# Side-chain swaps in a minibinder against a Brevibacillus NUDIX protein

The target is a NUDIX domain-containing protein from Brevibacillus.

Target sequence: MYAFSDDFGLPVQLTFDPDEYRLHPAGHVLILPFYDGKLLFTRHRSRGVELPGGKIEPGESSLAAAVREVYEETGAVLEGIERIGQYTLAGGQRKDIYIAKVLTYAATPSGSDVTETVLFDTIPRDIKSDGQFSRILRDDVYPRTLERALLHPFAAPSVRS

Starting minibinder: MSEKEELSAKLLFLLKVMLKVGYKIAEKIDKMTVEEREKSIDELEKIKKLFPFIMKNVDDDSPEELKKAFPDAWQLFNLLPRILRELIEKEKQ

Predicted structure:
């Protein structure tokens, strides 16, 4: 369990332990999709560069929401997807964290609020002061989650197995 | 077998049947007439009505085969109608 403050100064709790992230249901999902070892971001029309995610809809499991959200926002066809963590915001709102291995994706997805998908040659690590990234993403959730995700087989380049 | 295990087995069977239908359409997609493509879209959209029930019951503790089959089917059944519509539009000019 990690505890820190977000970009707005509000408390955040983060876990990668299954015994912890299975205790409480989440209301939202966040997905780290990897394409050939690079992290696939979205550009939101008004918020900037961020990762795919969104609300879990009524009657939908967390896994199903993650598959739906990443497809809707990136057009990604997945080789795999797996929950790796959860974070809790002030007020008790929870987000499940997924890693995904991407086979293909859309450069210009058809979502109303996502204008393009974005790949960086080097995965961004220090984003807290980088204004191109959404304020939602500019906290300690991203760098800690990235560190954990890079250990997962889904983060490896496709030609390495 | 528990009720959850029985449900998981039924969902996996259902998803495998859905994948067979989708893959058969995908194999023929370039050779279809406009009428065949329109019929395939209608069939795919009818089968997609099963997804709300499936999405409710697939979760993190589901068997690995089910957790693999669900994304495959979801993606295929959302992608194929889009491709079929694009091909229809190209033939109509």
């Amino acid at each position: 369990m990690y505890a820190f403050s977000d970009d707005f100064g509000l408390p955040v709790q983060l876990t990668f332990d299954p015994d912890e992230y299975r205790l409480h249901p989440a209301g939202h999902v966040l997905i780290l999709p990897f394409y050939d070892g690079k992290l696939l971001f979205t550009r939101h029309r008004s918020r900037g560069v961020e990762l795919p995610g969104g609300k879990i809809e009524p009657g939908e499991s967390s896994l199903a929401a993650a598959v739906r959200e990443v497809y809707e926002e990136t057009g990604a066809v997945l080789e795999g997807i797996e929950r790796i963590g959860q974070y809790t915001l002030a007020g008790g709102q929870r987000k499940d964290i997924y890693i995904a291995k991407v086979l293909t994706y859309a450069a210009t997805p058809s979502g109303s609020d996502v204008t393009e998908t974005v790949l960086f040659d080097t995965i961004p690590r220090d984003i807290k002061s980088d204004g191109q990234f959404s304020r939602i993403l500019r906290d300690d959730v991203y760098p800690r989650t990235l560190e954990r995700a890079l250990l997962h087989p889904f983060a490896a380049p496709s030609v390495r197995s | 077998m528990s009720e959850k295990e029985e449900l998981s087995a039924k969902l996996l069977f259902l998803l495998k049947v859905m994948l067979k239908v989708g893959y058969k359409i995908a194999e023929k997609i370039d050779k279809m007439t406009v009428e065949e493509r329109e019929k395939s879209i209608d069939e795919l959209e009818k089968i997609k009505k099963l997804f709300p029930f499936i999405m409710k019951n697939v979760d993190d503790d589901s068997p690995e085969e089910l957790k693999k089959a669900f994304p495959d089917a979801w993606q295929l059944f959302n992608l194929l109608p889009r491709i079929l519509r694009e091909l229809i539009e190209k033939e109509k000019q």

All structures and binding changes described here are computational predictions, not experimental observations.

## Round 1: F70L

With F70L, predicted affinity is much lower than for the starting design. The binder's Phe70, in helix 3, rests against Ala64 and Val67 on a target helix. Leucine is also hydrophobic but may be too small to cover this patch, although the variant has no reliable placement to confirm this.

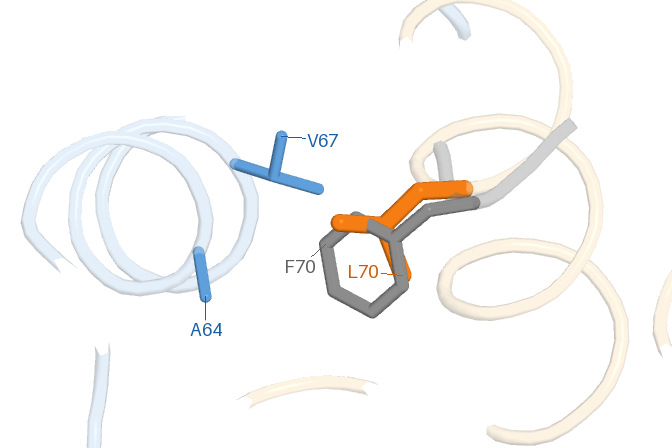
F70L beside target Ala64 and Val67, with the old side chain gray, the new one orange and target residues blue. These views use one predicted model apiece and draw its polar contacts as dashes; only those that persist from model to model count as bonds in the text.

## Round 2: D59P/K67H/K68A

Predicted affinity is lower for D59P/K67H/K68A. In helix 3 of the starting design, Lys67 lies against target Leu63 and Lys68 grazes target Glu79, while the loop residue Asp59 only brushes target Ser61 and Leu63. Shortening the lysines or stiffening the loop could be costly, but the variant's position is uncertain and the swaps cannot be separated.

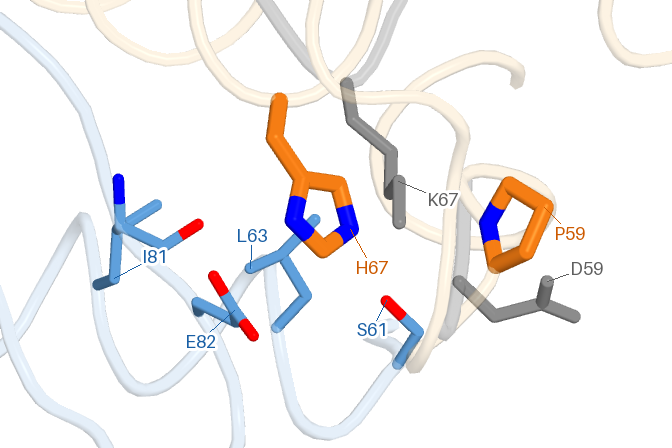
K67H and D59P near target Ser61, Leu63, Ile81 and Glu82.

## Round 3: M55F/K56Y/D60N

M55F/K56Y/D60N lowers predicted affinity. In helix 2, the binder's Met55 contacts target Glu60 and Ala64 and hydrogen-bonds through its backbone to target Ser61, while its neighbor Lys56 touches target Gly59. The binder's Asp60, in the following loop, forms salt bridges with target Arg22 and Arg83. Asparagine removes that charge and two aromatic rings may crowd the site, though no dependable complex emerges to test either idea.

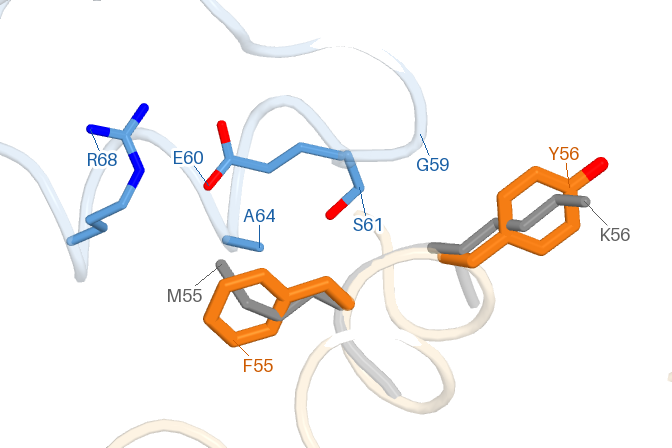
M55F and K56Y with target Gly59, Glu60, Ser61, Ala64 and Arg68.

## Round 4: D60R

D60R alone gives a much lower predicted affinity. It puts a long, positive side chain where the binder's aspartate paired with target Arg22 and Arg83. The model cannot place the variant with confidence, but repulsion replacing attraction is a likely explanation.

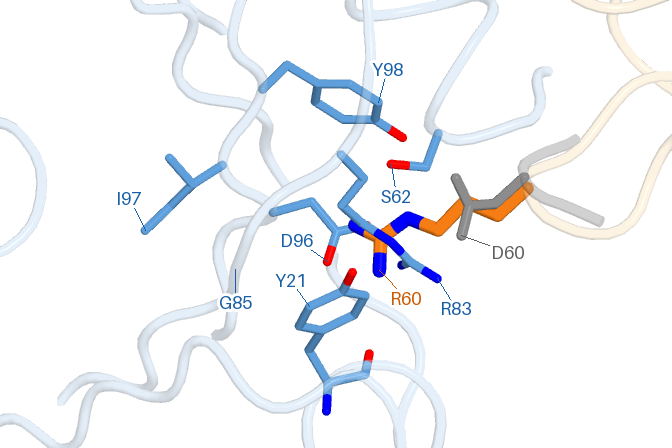
D60R, overlaid on the earlier design's pose, near target Arg83, Asp96 and Tyr98.

## Round 5: D60E/P71F/R82K

For D60E/P71F/R82K, predicted affinity comes out lower. Glutamate keeps the charge of the binder's Asp60 but lengthens its reach. In helix 3, a large ring replaces Pro71, which touched target Val67, and lysine replaces Arg82, which hydrogen-bonded to target Tyr71. With no trustworthy arrangement for the variant, any of the three could be responsible.

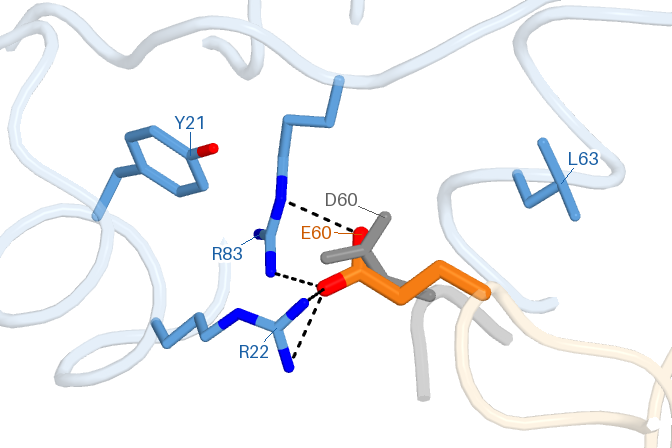
D60E among target Tyr21, Arg22, Leu63 and Arg83.

## Round 6: P71V

With P71V, predicted affinity is much higher, and this design becomes the running best. Valine touches target Val67 just as proline did, but it restores a backbone amide hydrogen, which may let helix 3 settle more favorably.

Contacts also shift elsewhere. The binder's Asp60 gives up its salt bridge to target Arg22, gains packing and a hydrogen bond with target Tyr98, and approaches the like-charged target Asp96. The binder's Met55 loses one hydrogen bond to target Ser61, and its Phe70 loses touch with target Val67.

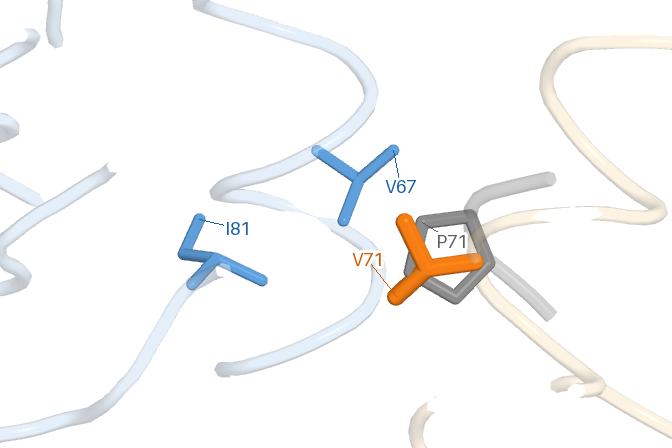
P71V beside target Val67 and Ile81.

## Round 7: D59N/K68Y/F70V

Adding D59N/K68Y/F70V to the running best leaves predicted affinity much lower. The binder's Asp59 and Lys68 make only glancing contacts, whereas its Phe70 sits against target Ala64. Loss of that ring would echo round 1, but the swaps are confounded and the variant's binding mode is unresolved.

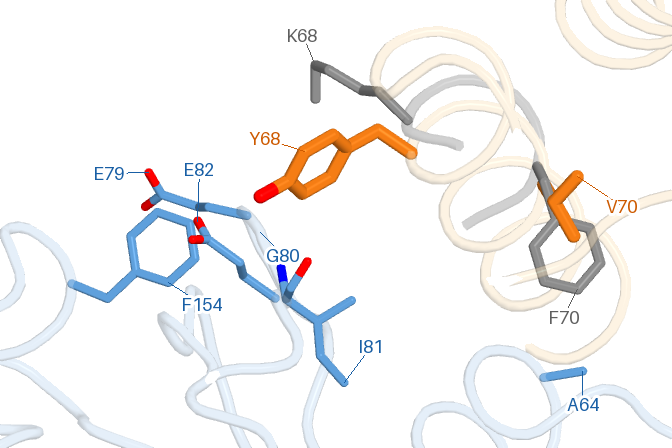
K68Y and F70V, overlaid on the earlier design's pose, near target Ala64, Glu79, Ile81 and Glu82.

## Round 8: K39E/D60E/Q75N

Predicted affinity is much lower with K39E/D60E/Q75N. Binder position 39, in helix 2, has no lasting target contact before or after. The binder's Glu60 still leans on target Arg83, but lacks the aspartate's salt bridge to it and the contacts with target Tyr98.

In helix 3, Gln75 touched target Val77 and Leu78 and hydrogen-bonded to the latter's backbone; the shorter asparagine reaches only Val77. The binder's Val71 also leaves target Val67. The lost polar bonds plausibly outweigh new packing by the binder's Met55 and Phe70.

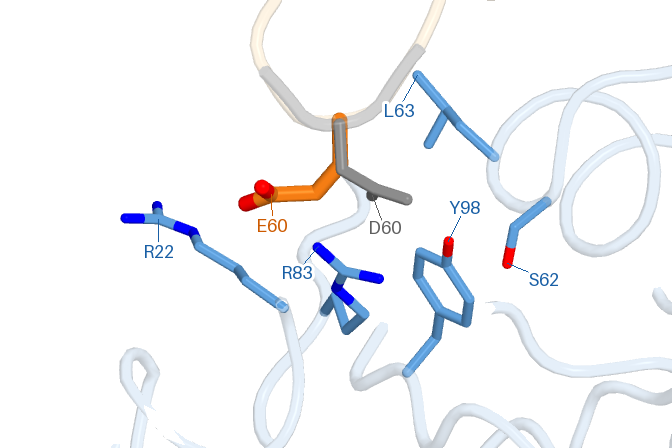
D60E with target Arg22, Ser62, Leu63, Arg83 and Tyr98.

## Round 9: V71A/Q75Y/L79S

V71A/Q75Y/L79S yields a much higher predicted affinity and is carried forward as the running best. All three swaps lie in helix 3. Ala71 contacts target Leu78 as well as Val67, suggesting that a smaller side chain allows a closer approach. Tyr75 gives up glutamine's hydrogen bond and packing with target Leu78, but spreads its ring across target Tyr71, Ala76 and Val77. Where Leu79 scarcely reached the target, Ser79 hydrogen-bonds through its backbone to target Tyr71.

Elsewhere, the binder's Met55 regains its lost bond to target Ser61 and its Lys68 settles against target Glu79, although its Glu64 nears the like-charged target Glu82. No single swap can be credited.

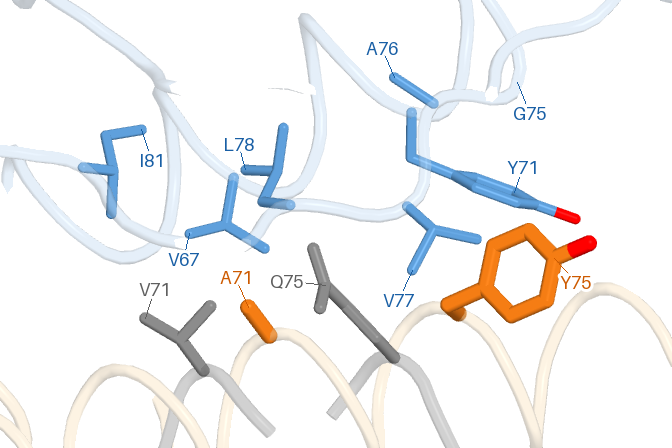
Q75Y and V71A with target Val67, Tyr71, Ala76, Val77 and Leu78.

## Round 10: D60E/A71G/Y75V

Against the new running best, D60E/A71G/Y75V has a much lower predicted affinity. Glycine removes the methyl group that met target Val67 and Leu78, valine removes the ring beside target Tyr71, and glutamate may overshoot target Arg83 and Tyr98. These remain possibilities, since the variant is not docked convincingly.

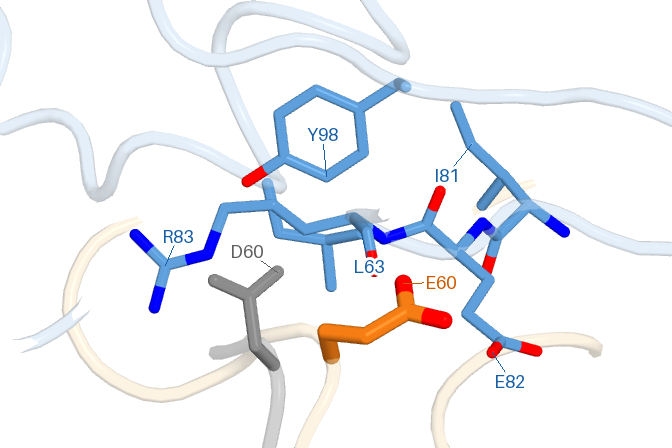
D60E, overlaid on the earlier design's pose, near target Leu63, Arg83 and Tyr98.

## Round 11: V17E

Predicted affinity is essentially unchanged by V17E, and the running best stays. Neither valine nor glutamate at this helix 1 position holds a contact with the target. The like-charge approach of binder Glu64 to target Glu82 disappears, with no evident benefit.

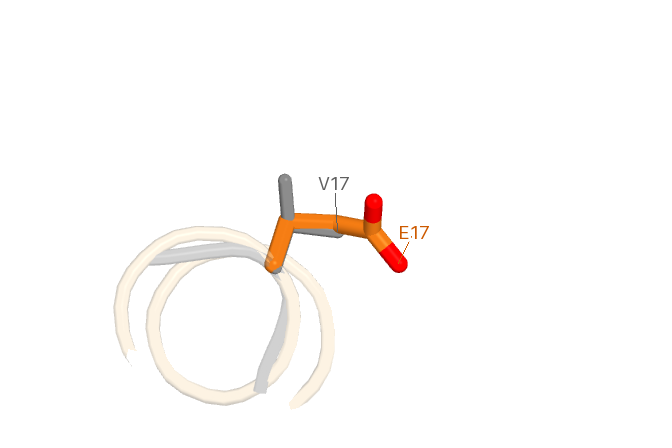
V17E, with no target residue near enough to be drawn.

## Round 12: D60R/K68E/A71V

D60R/K68E/A71V makes predicted affinity much lower. Arginine again replaces the aspartate paired with target Arg83, glutamate brings a negative charge toward target Glu79, and valine adds bulk by target Val67 and Leu78. The variant's placement is doubtful, but the two charge reversals are the likelier causes, given that valine was favored in round 6.

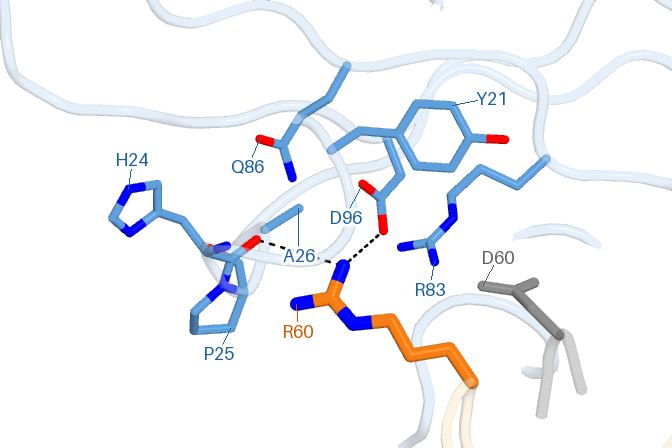
D60R near target Tyr21, His24, Arg83 and Asp96.

## Round 13: F70S

A much lower predicted affinity follows F70S. In the running best, the binder's Phe70 covers target Ala64 and Val67, and a small, polar serine would probably leave them exposed. No firm complex is obtained, but the result agrees with round 1.

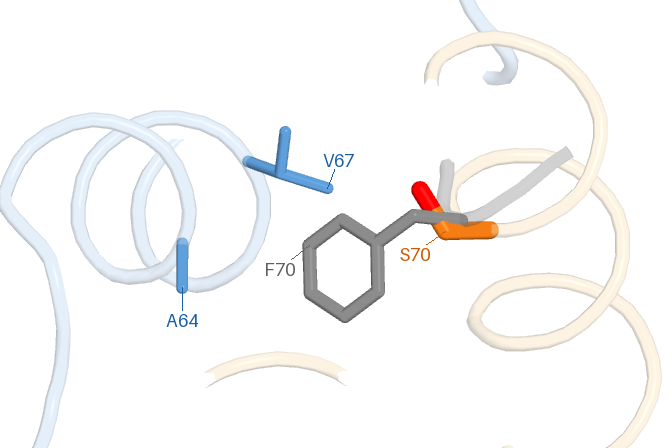
F70S beside target Ala64 and Val67.

## Round 14: N78V

With N78V, predicted affinity is much lower. The binder's Asn78, in helix 3, both touches target Tyr71 and hydrogen-bonds to it through the backbone. Valine keeps the packing but loses the bond, perhaps because its branched side chain disturbs the local helix geometry. A regained salt bridge from binder Asp60 to target Arg22 does not compensate.

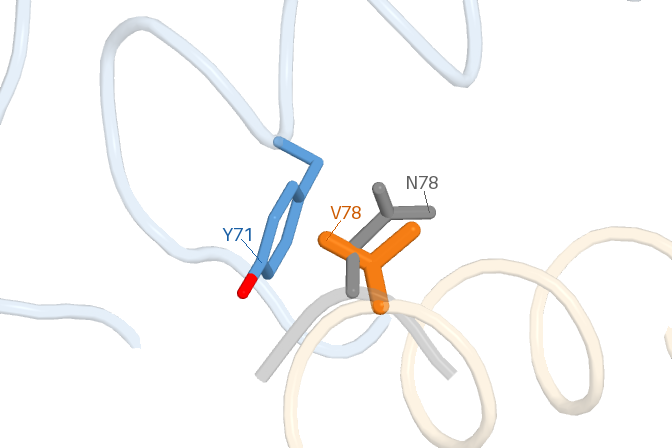
N78V next to target Tyr71.

## Round 15: V58N

Predicted affinity for V58N is much lower. Both valine and asparagine at this binder loop position hydrogen-bond through the backbone to target Ser61, so the contacts do not explain the result. Valine may help hold the loop's shape.

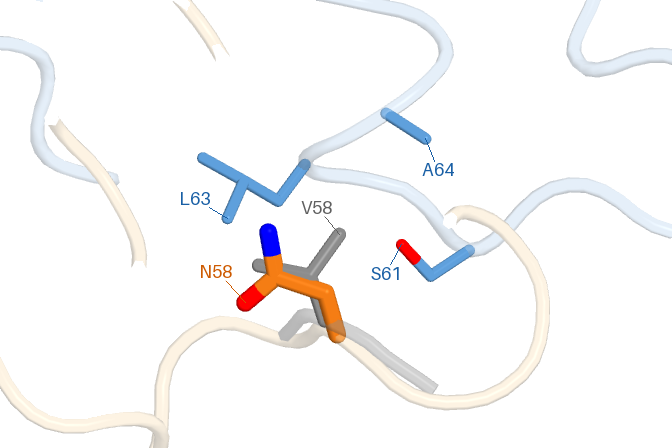
V58N with target Ser61, Leu63 and Ala64.

## The final design and what the target favors

The overall best is the round 9 design, which differs from the start by P71A/Q75Y/L79S. Its interface is confidently modelled and its predicted affinity is much higher.

Final sequence: MSEKEELSAKLLFLLKVMLKVGYKIAEKIDKMTVEEREKSIDELEKIKKLFPFIMKNVDDDSPEELKKAFADAWYLFNSLPRILRELIEKEKQ

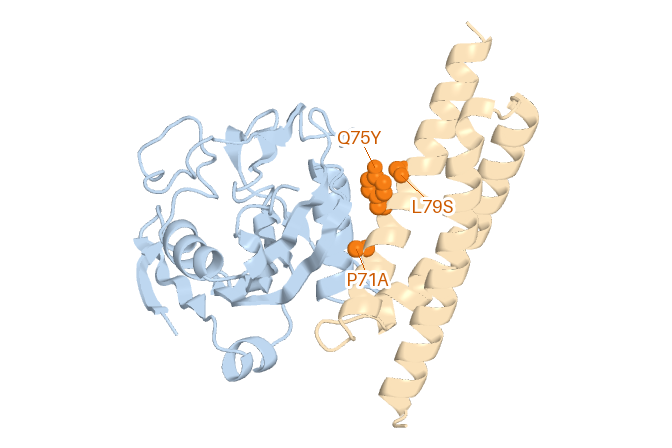
The final complex, with the target pale blue, the binder pale orange and side chains that differ from the start as orange spheres.

The predictions favor a binder whose helix 3 covers the target's Ala64, Val67 and Tyr71 and the nearby Val77 and Leu78. This calls for phenylalanine at binder position 70 and a small hydrophobic residue, rather than proline, at 71. Ala71 does best together with Tyr75 and Ser79, while Asn78 preserves a backbone bond to target Tyr71. The binder's Trp74 lies across target Val67, Arg68 and Tyr71, though it is never varied.

Ahead of that helix, the favored arrangement has binder Met55 and Val58 bonding through their backbones to target Ser61, and a short, acidic Asp60 meeting target Arg83 and Tyr98. The predictions argue against a positive charge at binder position 60, a smaller side chain at 70, valine at 78 and asparagine at 58. Glutamate at 60 also fares poorly each time, although always in company with other swaps.